# Side-chain changes in a minibinder against RsfS

The target was the ribosomal silencing factor RsfS from Bacillota.

Target sequence: MTDSKTLVREIVKVLDEKKAMNIVAIETEEVTIVSDFFVIASGMSNTHTKSLADDVEYEIKKRLGIDPEHIEGRATGWILLDYGSVIVHVFQQESREYYNLERLWTDAKVFDISDILTQD

Starting binder sequence: NNSSEETKKELIKAIDELLEALIAEGIRKVREAGVDVGLLDIVIVLLRLALEKVKKEVREAKPVDVDRIKALMARVRSEFRKAVERIIQ

Here is the predicted structure of the unmutated complex.
């Protein structure tokens, strides 16, 4: 059984490897009953956004044997993958900026993923 | 145990009614504020997921803790309303 922190870190690794922008993990247990963590990332385009979501689904199945319980929004500029304890949000970057989406979760504590991210 | 199953049935109905009421409230508030309803879709999906978790707890309970379920429902309502207020601002 994979714990939620391990799942978060592996999802972040996939997103980083696939060149997602602005990857953030937040602790949501105190904010919502939906999950323990959100992972939020952006694609450069609708096509890249869809590719990121598909890659997360594929690689997490391959690496950890885990499928999402639900997937929403595949044909939009926002895609949600529900892994139960972890919710992954992949946004087209312009939509994320236009809606100022971070304001929805300003109460949440950031989960440190800086050791995973490959910033040049 | 008919009374326990009747209680669960009543709670599931109340949860479904809460979902419908909150969605209607959220749509009305966002439209009255003149704000794009697109962000509300994200919040509504999260609301549905939250209330499905509450219903799952009702179904699996032996016996159901009514006070706990009502507390979870109140928490979900508060979380949704907070999210809607953040959309409107």

All structures and outcomes described here were computed, and none has been tested experimentally.

## 1. L49F

The predicted effect of L49F, in the binder's second helix, was negative. Leucine lay against target V34, H70 and L80. Phenylalanine gave up L80 for target E72, D82 and I87, while binder V45 came off target W78. The ring reached further but apparently fitted less well, and the starting design remained the running best.

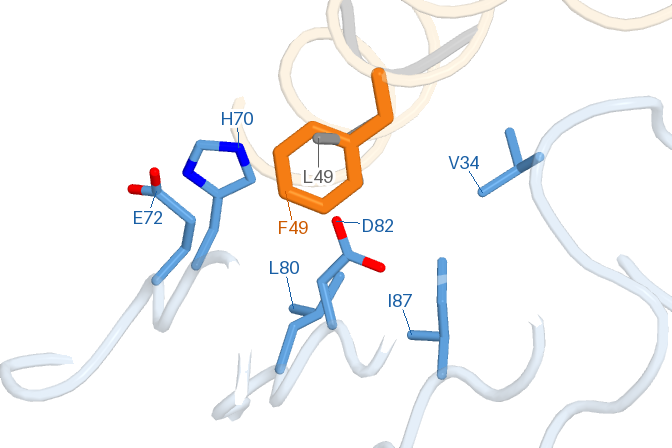
L49F, with the old side chain in gray, the new one in orange and target residues including V34, H70 and L80 in blue. In every panel, a dashed line is a polar contact in that particular model; the description keeps to bonds found in a majority of the models.

## 2. I42M

I42M, also in helix 2, was neutral and was not kept. Methionine preserved the packing on target W78 and F91 and extended to Y99 and L101. Binder L39 gained target Y98, but both it and binder V43 left target L104, so gains and losses may have cancelled.

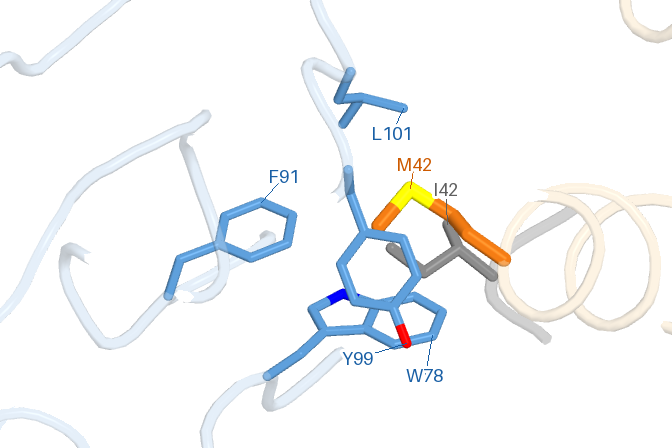
I42M beside target W78, F91, Y99 and L101.

## 3. V45N/I87E

Together, V45N/I87E had a negative predicted effect. Asparagine still touched target W78, and binder residue 87 in helix 3 went from grazing target R103 and L104 to forming a salt bridge with the former and packing on the latter. A polar amide against tryptophan may have cost more than the salt bridge returned, but neither change was tried alone.

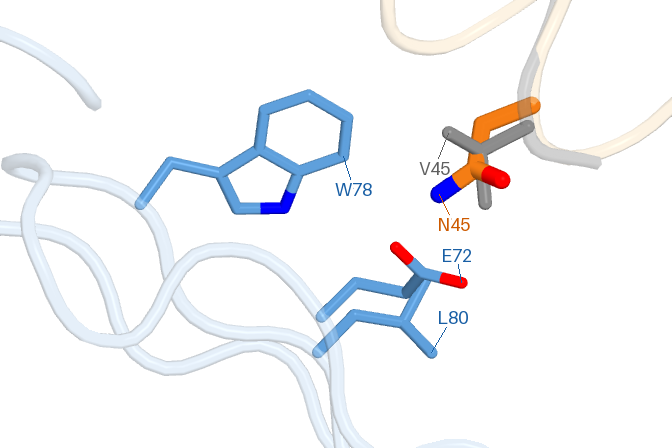
V45N with target E72, W78 and L80.

## 4. L39Y

L39Y made no appreciable difference and was set aside. Leucine, early in helix 2, had touched target Y99, L101 and L104, whereas tyrosine rested on Y98. Binder D41 picked up target Y99, and binder L49 lost target V34. One packing arrangement seemed about as good as the other.

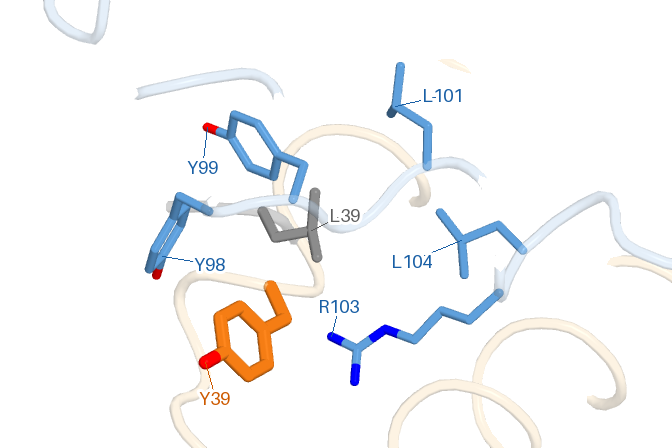
L39Y near target Y98, Y99, L101 and L104.

## 5. A50S/A83I

For A50S/A83I the predicted effect was positive, and this variant became the running best. Serine in helix 2 sat on target I33 just as alanine had. In helix 3, binder A83 had scarcely reached target L104, while isoleucine packed against both L104 and W105. Elsewhere, binder L49 exchanged target V34 for D82, and binder V43 left target L104. Better hydrophobic filling at position 83 is a plausible explanation, although the credit belongs to the pair.

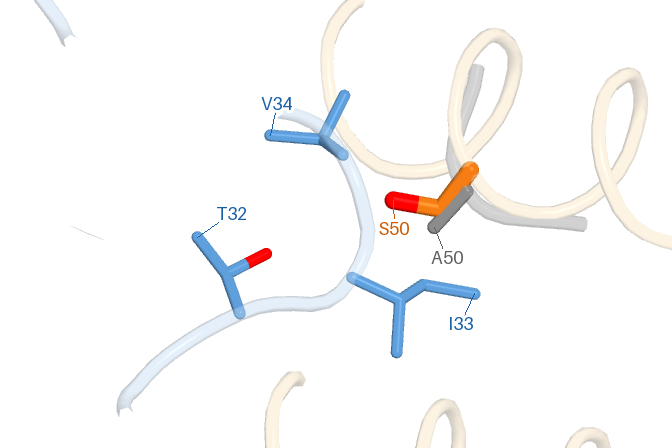
A50S alongside target T32, I33 and V34.

## 6. L49Y

On this new background, L49Y had a strongly negative predicted effect. Leucine had nestled against target H70, L80 and D82, but with tyrosine the binder could not be placed reliably, leaving no contacts to interpret. Taken with L49F, this suggested that these target strands accommodate an aromatic ring poorly.

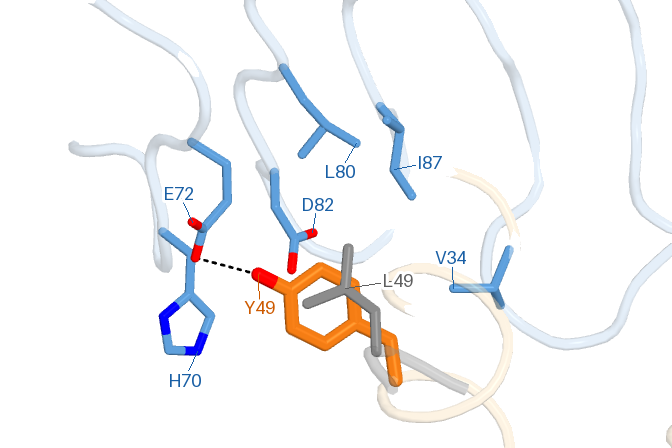
L49Y with target residues including H70, L80 and D82.

## 7. L46R

The prediction for L46R was also strongly negative. This helix 2 leucine had packed against the rings of target F38, H89 and W105, and the arginine variant gave no dependable binding geometry. Burying a charge in that largely nonpolar patch was probably too costly.

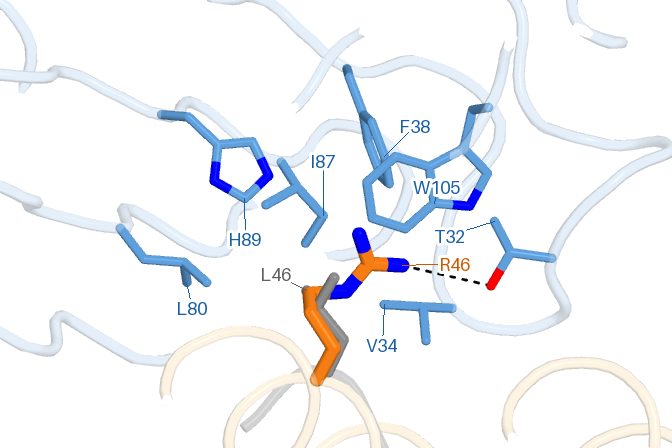
L46R among target residues including F38, H89 and W105.

## 8. L49R/K55E

L49R/K55E produced a large negative predicted effect. Arginine replaced leucine's packing with a contact to target V34 and salt bridges to E69 and D82. The binder shifted, taking its L46 off target W105 and bringing its D41 near the like-charged target E72. Binder residue 55, in helix 2, had no persistent target contact in either form, so arginine is the likelier cause, though it was not isolated.

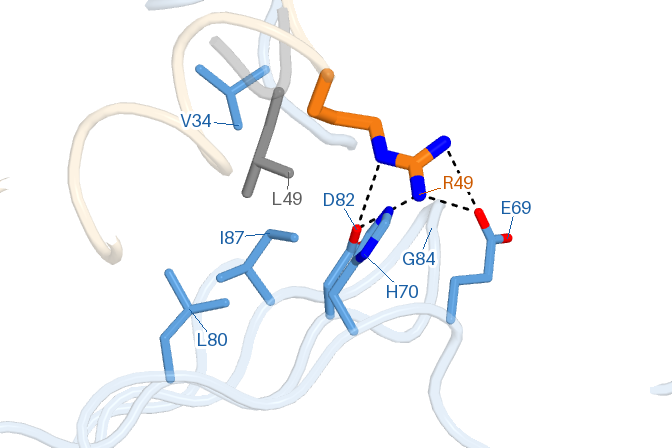
L49R with target residues including V34, E69 and D82.

## 9. L46Y/R86W

Combining L46Y/R86W was strongly negative in the prediction. Tyrosine retained target F38 and W105 but traded H89 for V34. In helix 3, binder R86 had hydrogen-bonded to target R103 and the L104 backbone, packed on L104 and paired with D107; tryptophan merely leaned on R103. Binder R75 also lost target E29 and I33. Crowding at 46, the missing polar network at 86, or both could be responsible.

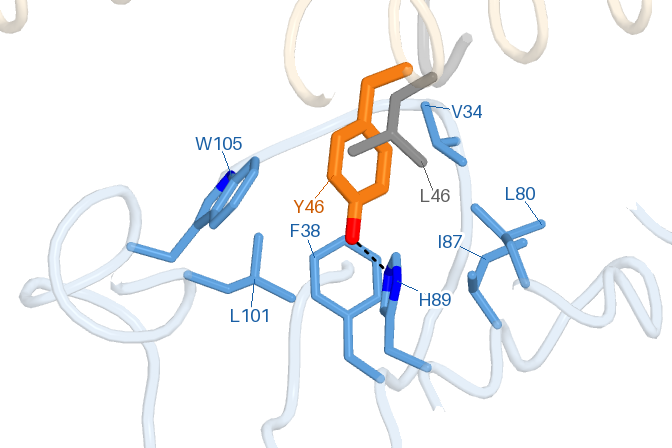
L46Y with target residues including V34, F38, H89 and W105.

## 10. D41P/I42P

The predicted effect of D41P/I42P was neutral, so the running best stood. Binder residue 41 had no lasting target contact before or after, and proline at 42 held target W78 and Y99 while losing F91. Proline usually disrupts helices, but it may have been tolerated here because both positions lie near the start of helix 2.

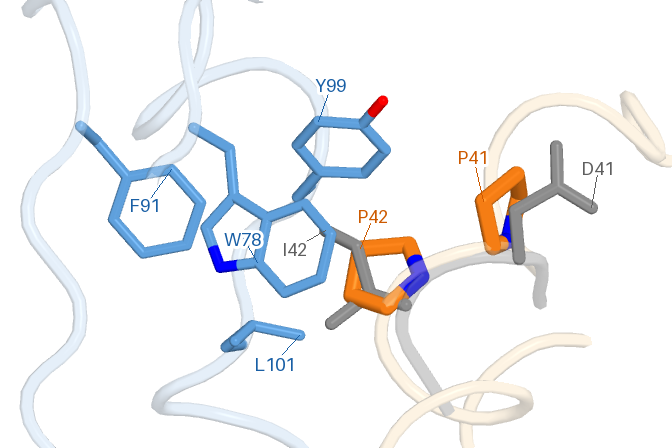
D41P/I42P near target W78, F91, Y99 and L101.

## 11. I42R/K53I

With I42R/K53I, the predicted effect was large and negative. Arginine stayed on target W78, left F91 and Y99 for E72 and L80, and hydrogen-bonded to T76 and the W78 backbone. Further along helix 2, isoleucine at 53 touched target I33 and V34 but could not reproduce lysine's hydrogen bonds to the backbone of target V34 and G84. Binder L46 and L49 also lost target W105 and L80, respectively. The new bonds apparently did not compensate, and either change could be at fault.

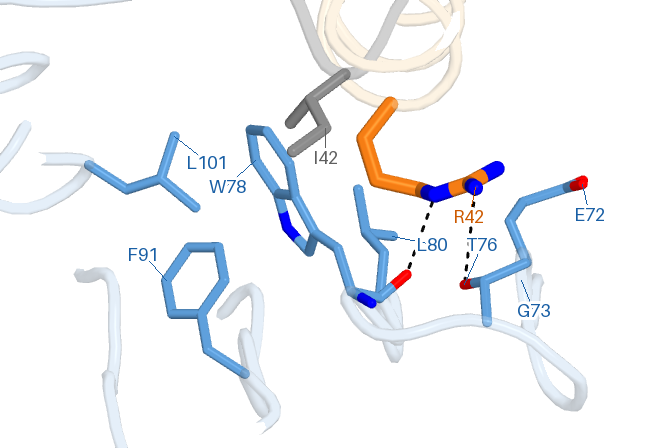
I42R with target residues including E72, T76, W78 and F91.

## 12. L39K

L39K had a positive predicted effect and joined A50S/A83I in the running best. Lysine abandoned leucine's contacts with target Y99, L101 and L104 to pack on Y98. Its main chain hydrogen-bonded to that tyrosine, and its side chain to the tyrosine's backbone. Binder D41 settled against target Y99, while binder I87 lost a backbone hydrogen bond to target R103. Since L39Y had produced similar packing without benefit, the hydrogen bonding to Y98 probably made the difference.

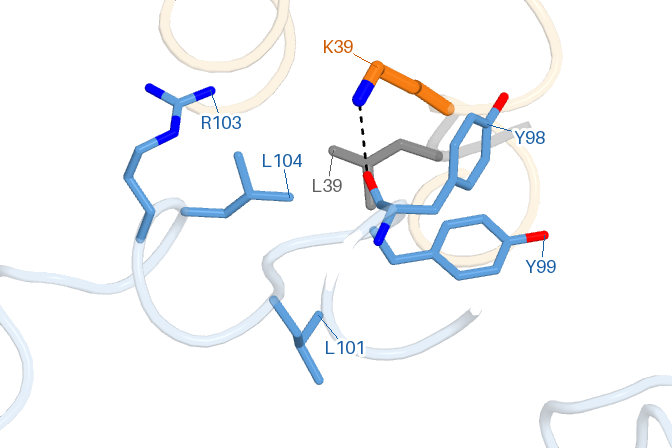
L39K beside target Y98, Y99, L101 and L104.

## 13. I42A/L49V

A strongly negative predicted effect followed from I42A/L49V. Alanine kept target W78 and Y99 but lost F91, and valine touched target V34 in place of H70, L80 and D82. Binder K53 gained a salt bridge to target D82 without rescuing the variant. Losing F91 had been tolerated with the prolines, which points tentatively to the shorter side chain at 49.

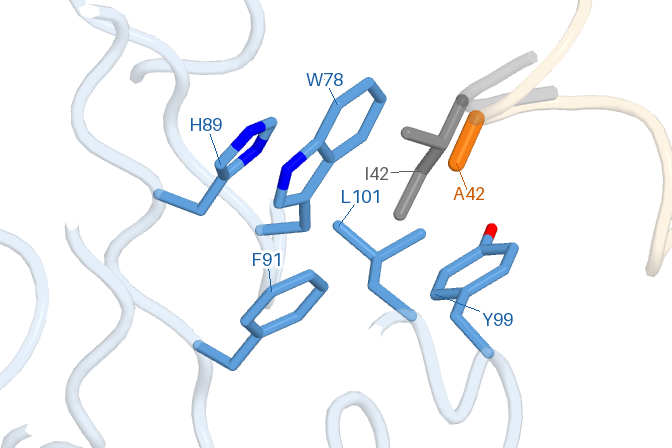
I42A with target residues including W78, F91 and Y99.

## 14. L46Y/R86M

The predicted effect of L46Y/R86M was strongly negative. Tyrosine stayed on target F38 and W105 and added a hydrogen bond to H89, but binder L49 came away from target H70 and D82. Methionine preserved the packing on target L104 while losing the hydrogen bond to its backbone and the salt bridge with D107. Both L46Y variants also removed binder R86, so the two costs could not be separated.

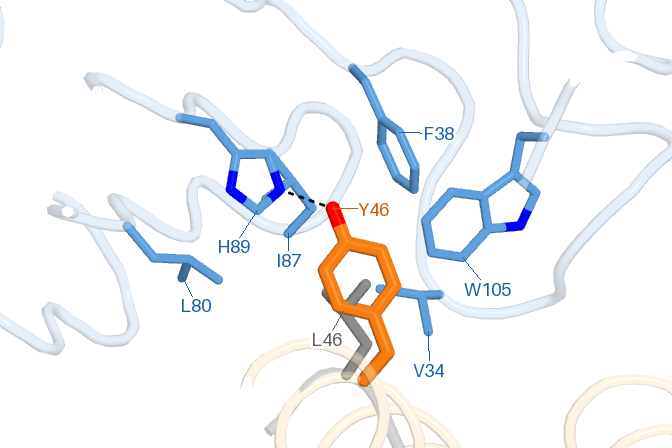
L46Y amid target residues including F38, H89 and W105.

## 15. L49K

On its own, L49K had a large negative predicted effect. Lysine left target H70 and L80, packed on target V34, D82 and I87, and formed a salt bridge with D82 and a hydrogen bond to the G84 backbone. As in the L49R variant, the binder moved and its D41 approached target E72. Binder D36 and K39 also lost hydrogen bonds to target Y98. Satisfying the new charge seemed to pull the wider interface out of register.

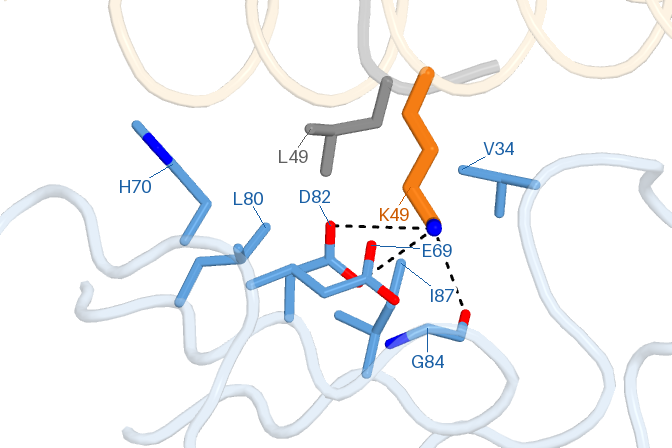
L49K with target residues including V34, D82, G84 and I87.

## 16. D41E

D41E was neutral in the prediction and was not carried forward. Aspartate had rested on target Y99; the longer glutamate also hydrogen-bonded to it and reached target W78. The contacts do not explain why these additions brought no gain.

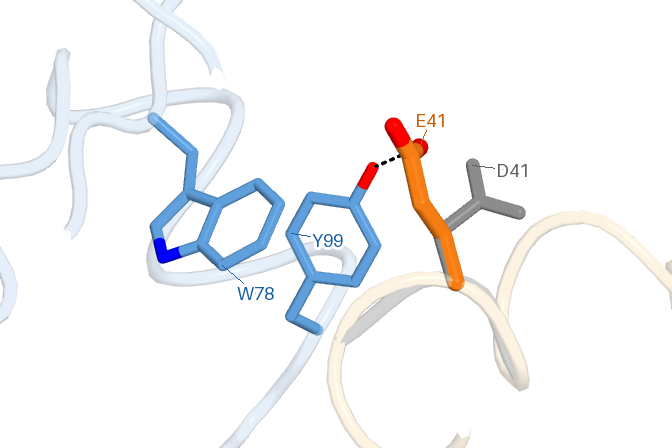
D41E next to target W78 and Y99.

## The overall best and what RsfS favors

The best design carried L39K/A50S/A83I. It ranked far above the starting design, and its interface was predicted with confidence.

Final binder sequence: NNSSEETKKELIKAIDELLEALIAEGIRKVREAGVDVGKLDIVIVLLRLSLEKVKKEVREAKPVDVDRIKALMARVRSEFRKIVERIIQ

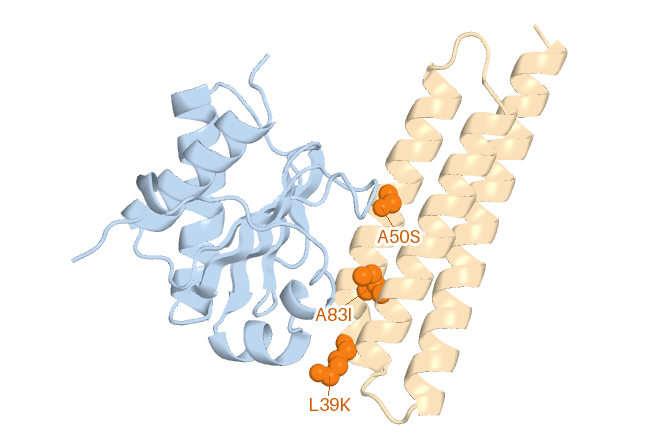
The final complex, with the target in pale blue, the binder in pale orange and the side chains changed by L39K/A50S/A83I as orange spheres.

The predictions favored medium-sized aliphatic side chains along binder helix 2: I42 and V45 on target W78, L46 on target F38 and W105, and L49 on target H70, L80 and D82. Leucine at 49 was the clearest preference, since every variant with an aromatic, basic or shorter residue there ranked lower. Binder I83 against target L104 and W105 was favored together with binder S50 against target I33.

Around this core, the predictions favored long, basic side chains that reach the target's backbone: binder K39 to Y98, K53 to V34 and G84, and R86 to L104, with a salt bridge to target D107. Of these, only K39 was assessed alone. Binder D36, R75, E79 and K82 supplied further polar contacts but were never varied.

Binder positions 41 and 42 tolerated some substitutions without benefit. The predictions argued against putting charge or aromatic bulk at 46 or 49, and against accepting a new salt bridge or hydrogen bond at the expense of core packing.